# Designing a minibinder against the arginine repressor

The starting design is an 80-residue, three-helix minibinder that rests its first and third helices on a bacterial arginine repressor.

Target sequence: MSKLSRHAAIRDAITSHPVQNQDELRRLLFKRGHRVTQATLSRDIHELGLVKTGEGYQFPSSEDDSNAAWLPSVERLIREFVYDVKIAQNTVVVKTSAGSAQPVAAALDAEGWPEVVGTVGGDDTIFVVTPSNKDAEKLQSRIKELIA

Starting design: SRRRRNRRQLAYLRAWLNFIISQAEKKGIKEAEEKARKALEEFEELIREYGDDIEKAKEIIKEYGKEGWEIYEEIKEASQ

This is the structural model for those sequences.
Amino acid sequence: MSKLSRHAAIRDAITSHPVQNQDELRRLLFKRGHRVTQATLSRDIHELGLVKTGEGYQFPSSEDDSNAAWLPSVERLIREFVYDVKIAQNTVVVKTSAGSAQPVAAALDAEGWPEVVGTVGGDDTIFVVTPSNKDAEKLQSRIKELIA
Amino acid sequence: SRRRRNRRQLAYLRAWLNFIISQAEKKGIKEAEEKARKALEEFEELIREYGDDIEKAKEIIKEYGKEGWEIYEEIKEASQ
Repeated sequence: MSKLSRHAAIRDAITSHPVQNQDELRRLLFKRGHRVTQATLSRDIHELGLVKTGEGYQFPSSEDDSNAAWLPSVERLIREFVYDVKIAQNTVVVKTSAGSAQPVAAALDAEGWPEVVGTVGGDDTIFVVTPSNKDAEKLQSRIKELIA
Repeated sequence: SRRRRNRRQLAYLRAWLNFIISQAEKKGIKEAEEKARKALEEFEELIREYGDDIEKAKEIIKEYGKEGWEIYEEIKEASQ
């Protein structure tokens, strides 16, 4: 039972329902399959930086920036690593700095843009397959704006 | 569709963490390399246990994506 798995369970418990004390938290973790001592739980609370408020245990207010990028947005990666984009029919050829193609390609695959059917990434080059030549033009324009 | 999206985001995070390790190695930044390798190890352990849990996968992505970005910024500053 890893510390991170235990910390994830604590996070889940306190965001799902107000939790007023350690005994309650320990019981909720036990119901979720986590057997923790009070000493271990106390250390976890301290390491996670949890604060006790009138509404129970909560993360500090800086946790509210959780919408800030955890994975760099695909736009951020394009701005950082892409320097050229070209088109060949329904294939968009994206050029990146050396070694950067893989994370950019993975980000494109994960983003869910309708223009992206799939990608093949090498070291500094990504082939992006689009549904149509018109979609390739849309994608190329979008990438050009990001790197301008 | 949510499960497939999470799987793609997990794959992206794995690629991002591996990229960070490679950058730290290339630039000789040992502390960042060690941090990134530990982050990847912990990430892989959690995915083995919770990878099929949609809500826990989201939490894993959030936590390790944030850490990965912080390590990458350290690498950029150290190499400028």

All structures and binding outcomes here are computed predictions, with nothing measured in an assay. Residues belong to the binder unless labelled as the target's.

Helix 1 supplies a largely nonpolar face. Y12 lies against target L71, L77, A106, A107 and A110, W16 against target P72 and L77, and F19 against target F81, G99, S100 and P103. On helix 3, K62 and K66 meet target W70, while E73 and K76 form salt bridges with target R76 and E80, respectively.

Each candidate is made from, and compared with, the best design so far. Its mutations carry forward only if it improves on that design.

## 1. E42V+K62V

E42V+K62V gives essentially no change in predicted affinity. Position 42, on helix 2, has no steady target contact in either form. The short V62 nearly loses the lysine's contact with target W70 and the pose shifts, suggesting that this contact is dispensable.

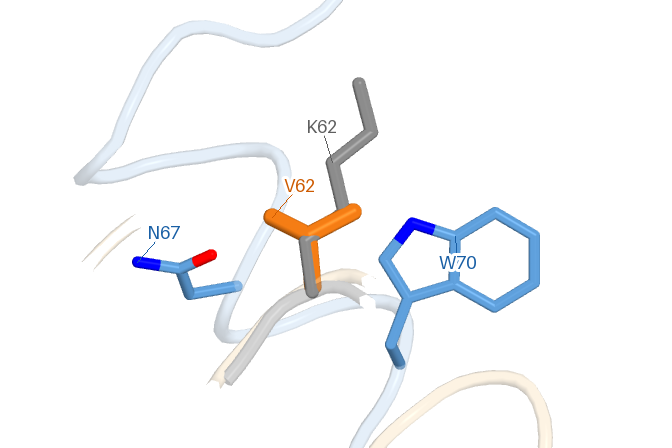
K62V beside target N67 and W70, with the old binder laid onto the new pose, the old side chain gray, the new one orange and target residues blue. Here and below, any dashes link polar atoms that lie close in one sampled model; the text follows the consensus of the predictions, so the two can differ.

## 2. F19G

F19G is predicted to make a far worse binder. Glycine only grazes target G99 and P103, where the ring also reached target F81 and S100. The binder shifts: A15 finds target P103 and Q23 finds target F81, but Y12 leaves target A106 and A110. The ring probably anchors helix 1.

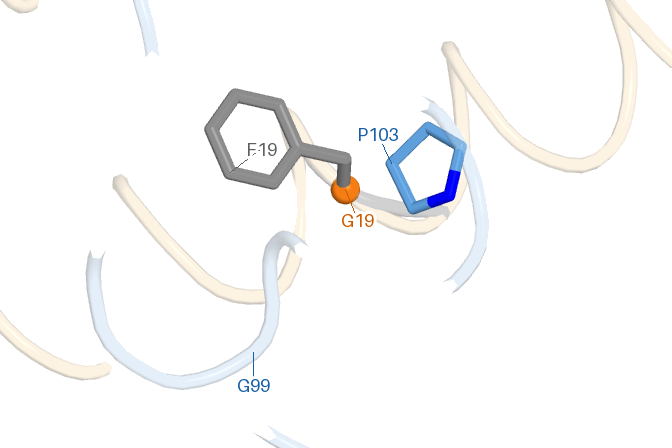
F19G near target G99 and P103, with the old binder laid onto the new pose.

## 3. W16Q+F19Y

With W16Q+F19Y, predicted binding is greatly diminished. The complex cannot be modelled with confidence, so the new contacts are unknown. Both mutations add polarity where aromatic rings met a mostly nonpolar surface, and either could be responsible.

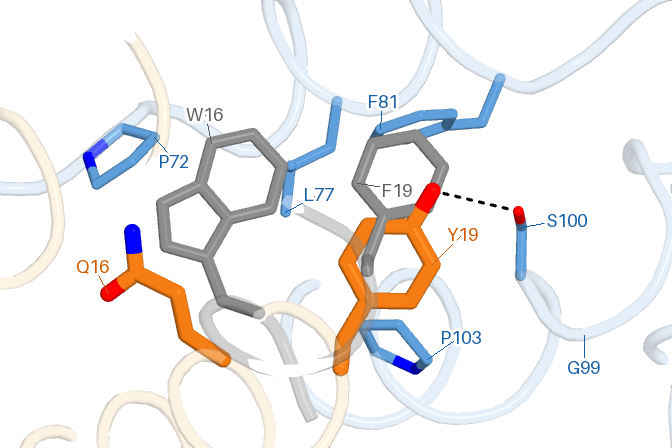
W16Q+F19Y with target P72, L77, F81 and P103.

## 4. L46F

The L46F candidate shows about the same predicted binding. Although the pose shifts, neither side chain at this helix 2 position touches the target consistently, which may explain the tolerance.

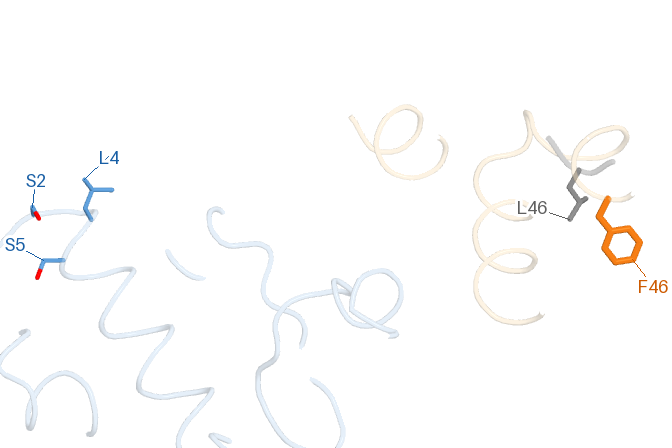
L46F with target S2, L4 and S5.

## 5. R8W+W16M

R8W+W16M brings a loss in predicted affinity. In a shifted pose, W8 keeps the arginine's contact with target A110 and adds target D109, while M16 retains target P72 but loses target L77. Methionine may cover this patch less well than a broad ring, though the two mutations' effects cannot be separated.

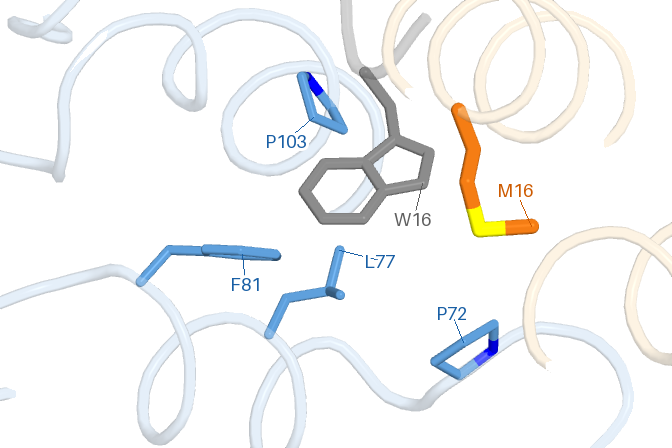
W16M with target P72, L77, F81 and P103.

## 6. R5E+K56Q

R5E+K56Q is predicted to be roughly neutral. Position 5, on helix 1, makes no lasting target contact with either charge. On helix 3, Q56 reaches target R11 where lysine had no steady partner, without evident benefit.

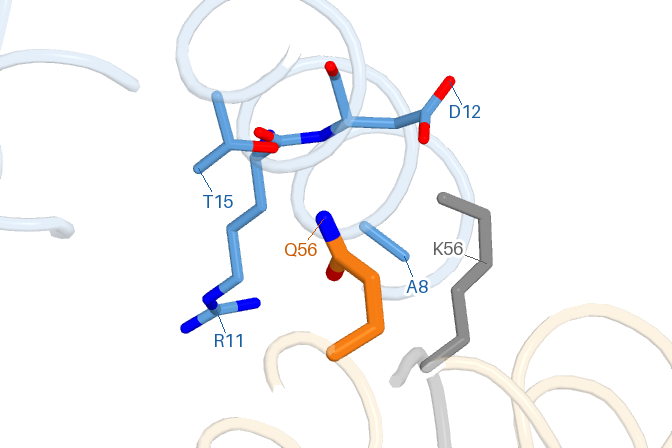
K56Q with target A8, R11, D12 and T15.

## 7. K56M+G68A

With K56M+G68A, predicted binding is enhanced, and both mutations carry forward. Unlike lysine, M56 settles against target A8 and R11, while position 68, also on helix 3, still has no steady contact. The pose shifts, bringing Y50 onto target A8 and D53 into a salt bridge with target R11, though also near the like charge of target D12.

An uncharged, nonpolar side chain plausibly suits this target helix better than lysine. Alanine may also stabilize helix 3, so neither mutation earns sole credit.

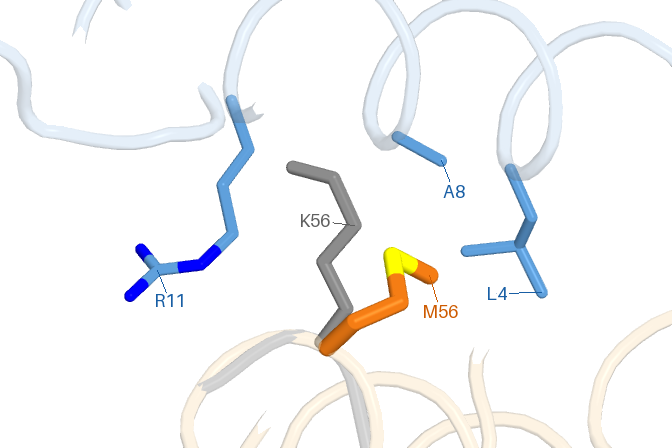
K56M with target L4, A8 and R11, the old binder laid onto the new pose.

## 8. Y12L+E59L

The Y12L+E59L candidate shows improved predicted binding and becomes the best design so far. L12 keeps target L71, A106 and A107, giving up target L77, A110 and a hydrogen bond to the backbone of target P72. On helix 3, E59 touched target L4 and hydrogen-bonded to target H7, whereas L59 rests on target L48. Q9 and I61 regain contact with target L71.

The new leucine pairing may outweigh the lost hydrogen bonds, but this candidate does not isolate it.

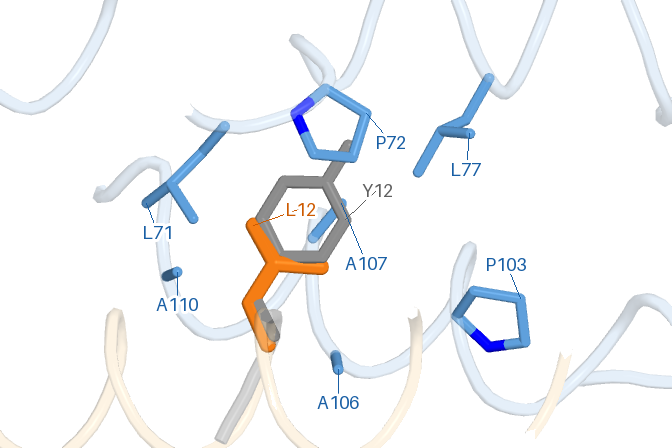
Y12L with target L71, P72, L77, A106, A107 and A110.

## 9. F19P+E55D

F19P+E55D causes a large loss in predicted affinity. No reliable placement of the binder emerges. Proline removes the ring lying on target F81 and P103 and probably distorts helix 1. Shortening E55, which touched target R11 from helix 3, could also contribute.

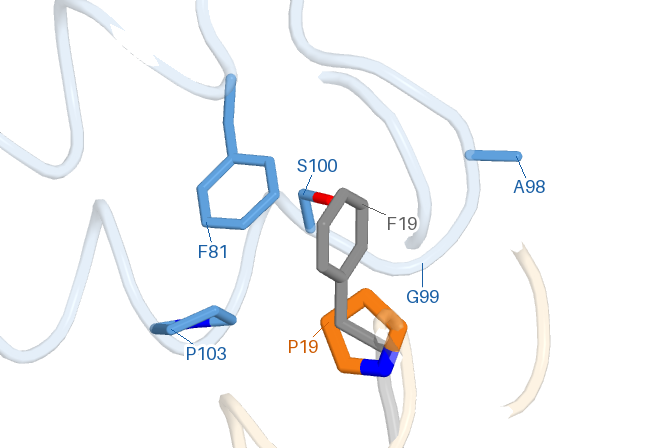
F19P with target F81, G99, S100 and P103.

## 10. L12V

L12V is expected to make a much weaker binder. Valine holds target A106 but loses target L71 and A107, and a new contact between W16 and target F81 does not compensate. Valine is probably too short to span this site, and it also favors helices less than leucine does.

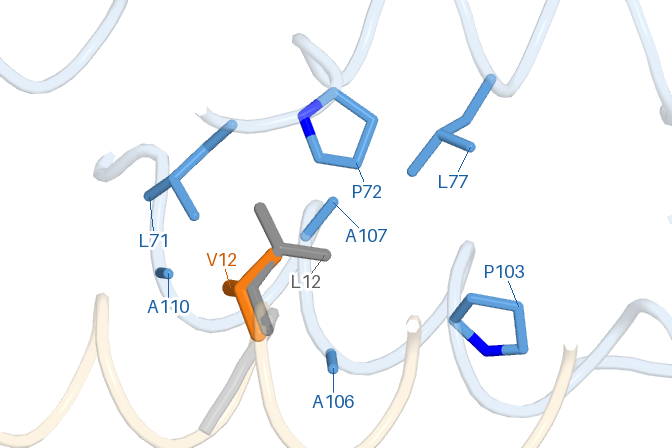
L12V with target L71, A106 and A107.

## 11. L13K+E63V

With L13K+E63V, predicted binding falls sharply. On helix 1, K13 gives up the leucine's contact with target L71. On helix 3, E63 lay against target L4, while V63 only brushes target L4, H7 and L48. D53 also loses its packing against target R11, and K58 against target N67. With separate patches loosened, either mutation could account for the fall.

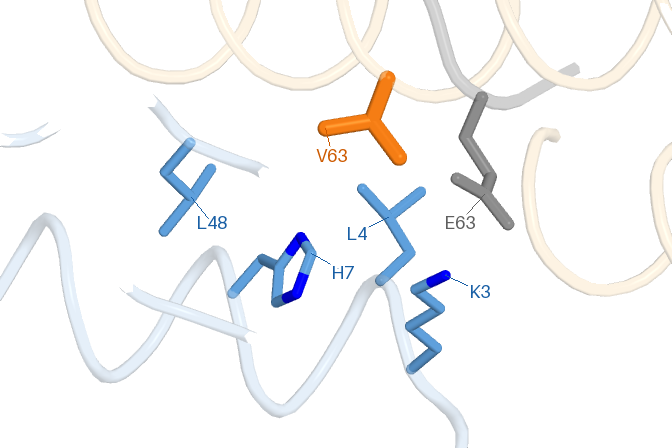
E63V with target K3, L4, H7 and L48.

## 12. L12Y+M56I

The L12Y+M56I candidate shows reduced predicted binding. Tyrosine recovers its wider footprint and its hydrogen bond to the backbone of target P72, but Q9 loses target L71. I56 touches target A8 and R11, where methionine in this comparison touches only the former. The added contacts do not explain the loss, and neither mutation is isolated.

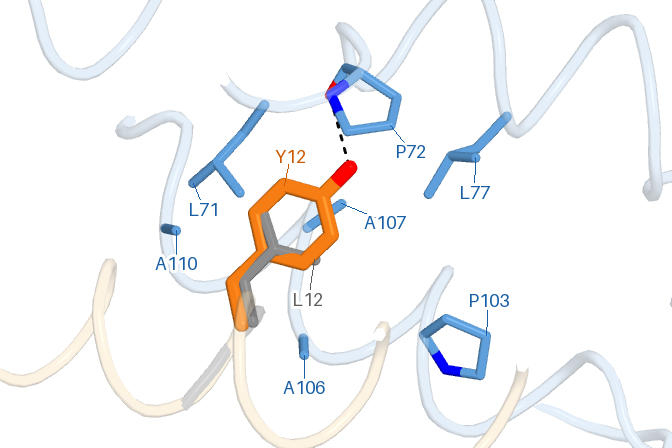
L12Y with target L71, P72, L77, A106, A107 and A110.

## 13. Y64D

Y64D produces a steep drop in computed affinity. The tyrosine on helix 3 leans on target L4, which aspartate hardly reaches, and D53 loses its packing against target R11. A short, charged side chain is probably a poor partner for that leucine.

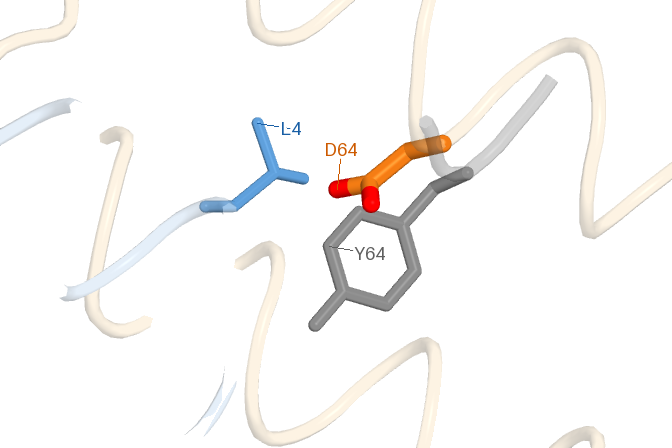
Y64D beside target L4.

## 14. F19L

F19L is modelled as a far worse binder. Leucine keeps target F81, S100 and P103, loses target G99 and adds target L77 and V104. Q23 gains target F81, but R8 loses target A110, K58 loses target N67, and E73 loses its salt bridge to target R76. Nonpolar character alone seems insufficient here, and the flat ring may seat the whole binder better.

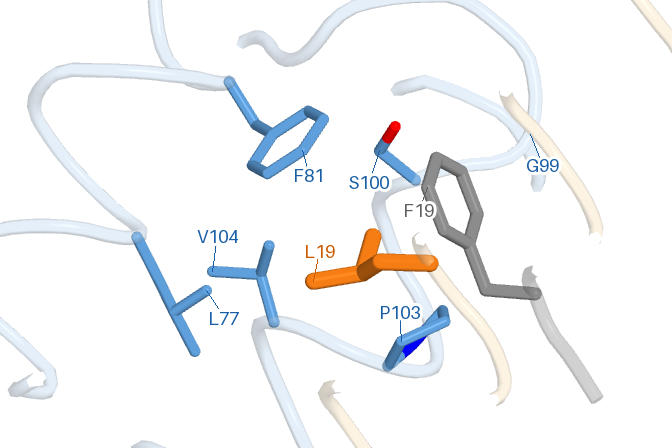
F19L with target L77, F81, G99, S100, P103 and V104.

## 15. W69E

With W69E, predicted binding is strengthened, and the mutation is kept. The tryptophan on helix 3 lay against target L71, P72 and R76. Glutamate instead forms a salt bridge with target R76, while E73 loses its own. N6 and Q9 gain hydrogen bonds to target N67 as K58 leaves it, and W16 reaches target F81. Pairing with the arginine's charge appears more useful here than covering it with a ring.

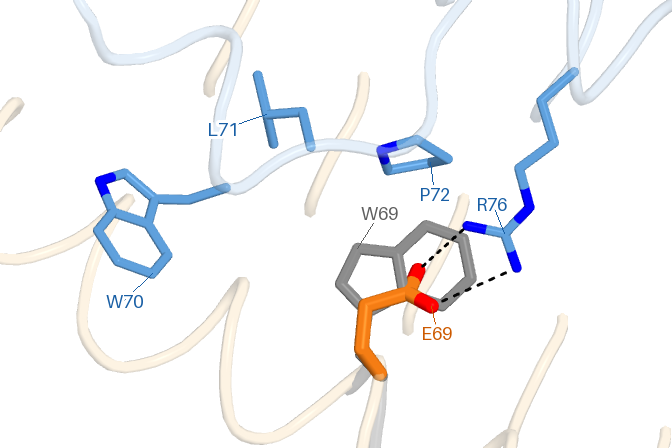
W69E with target W70, L71, P72 and R76.

## 16. R5L+W16Q

The R5L+W16Q candidate shows greatly reduced predicted binding. R5 only skimmed target A110 and E111, and L5 has no steady contact. Q16 keeps target P72 but loses target L77 and F81. The hydrogen bonds from N6 and Q9 to target N67 disappear, although K58 gains a backbone hydrogen bond there and E63 pairs with target K3. Losing the tryptophan is the likelier cause, since every candidate replacing it fares worse, though none changes it alone.

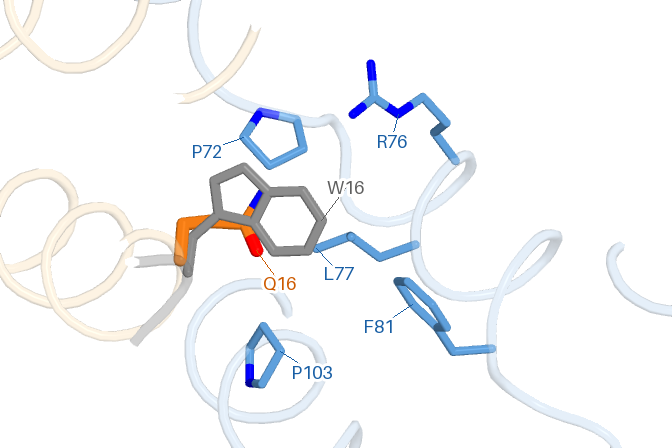
W16Q with target P72, L77 and F81.

## The final design

The overall best design comes from candidate 15 and carries Y12L+K56M+E59L+G68A+W69E. It is predicted to bind far better than the start, with a confidently modelled interface.

Final sequence: SRRRRNRRQLALLRAWLNFIISQAEKKGIKEAEEKARKALEEFEELIREYGDDIEMAKLIIKEYGKEAEEIYEEIKEASQ

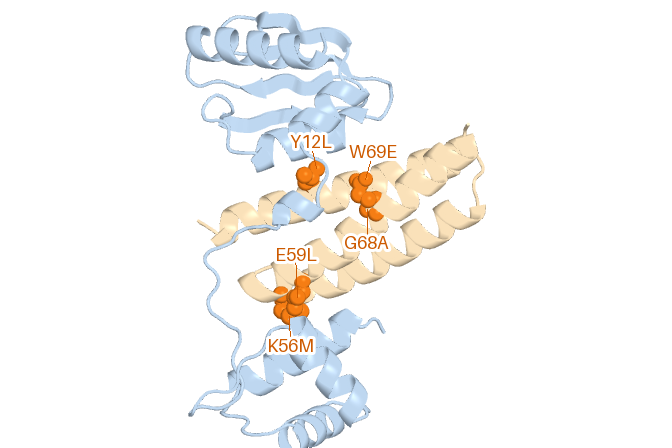
The final complex, with the target pale blue, the binder pale orange and side chains that differ from the start as orange spheres.

## What this target wants

The predictions favor a nonpolar face on helix 1: phenylalanine at 19 against target F81 and G99 to P103, tryptophan at 16 over target P72, L77 and F81, and leucines at 12 and 13 against target L71. Single mutations support F19 and favor leucine over valine at 12, while the evidence for W16 and L13 comes from paired changes.

On helix 3, they favor tyrosine at 64 against target L4 and glutamate at 69 opposite target R76. Nonpolar M56 by target A8 and R11, L59 by target L48, and A68 all belong to improved designs, though their separate contributions are unknown.

The predictions argue against replacing the rings at 16 and 19, shortening L12, or putting charge at 13 or 64. They also caution against choosing a side chain simply because it touches more of the target.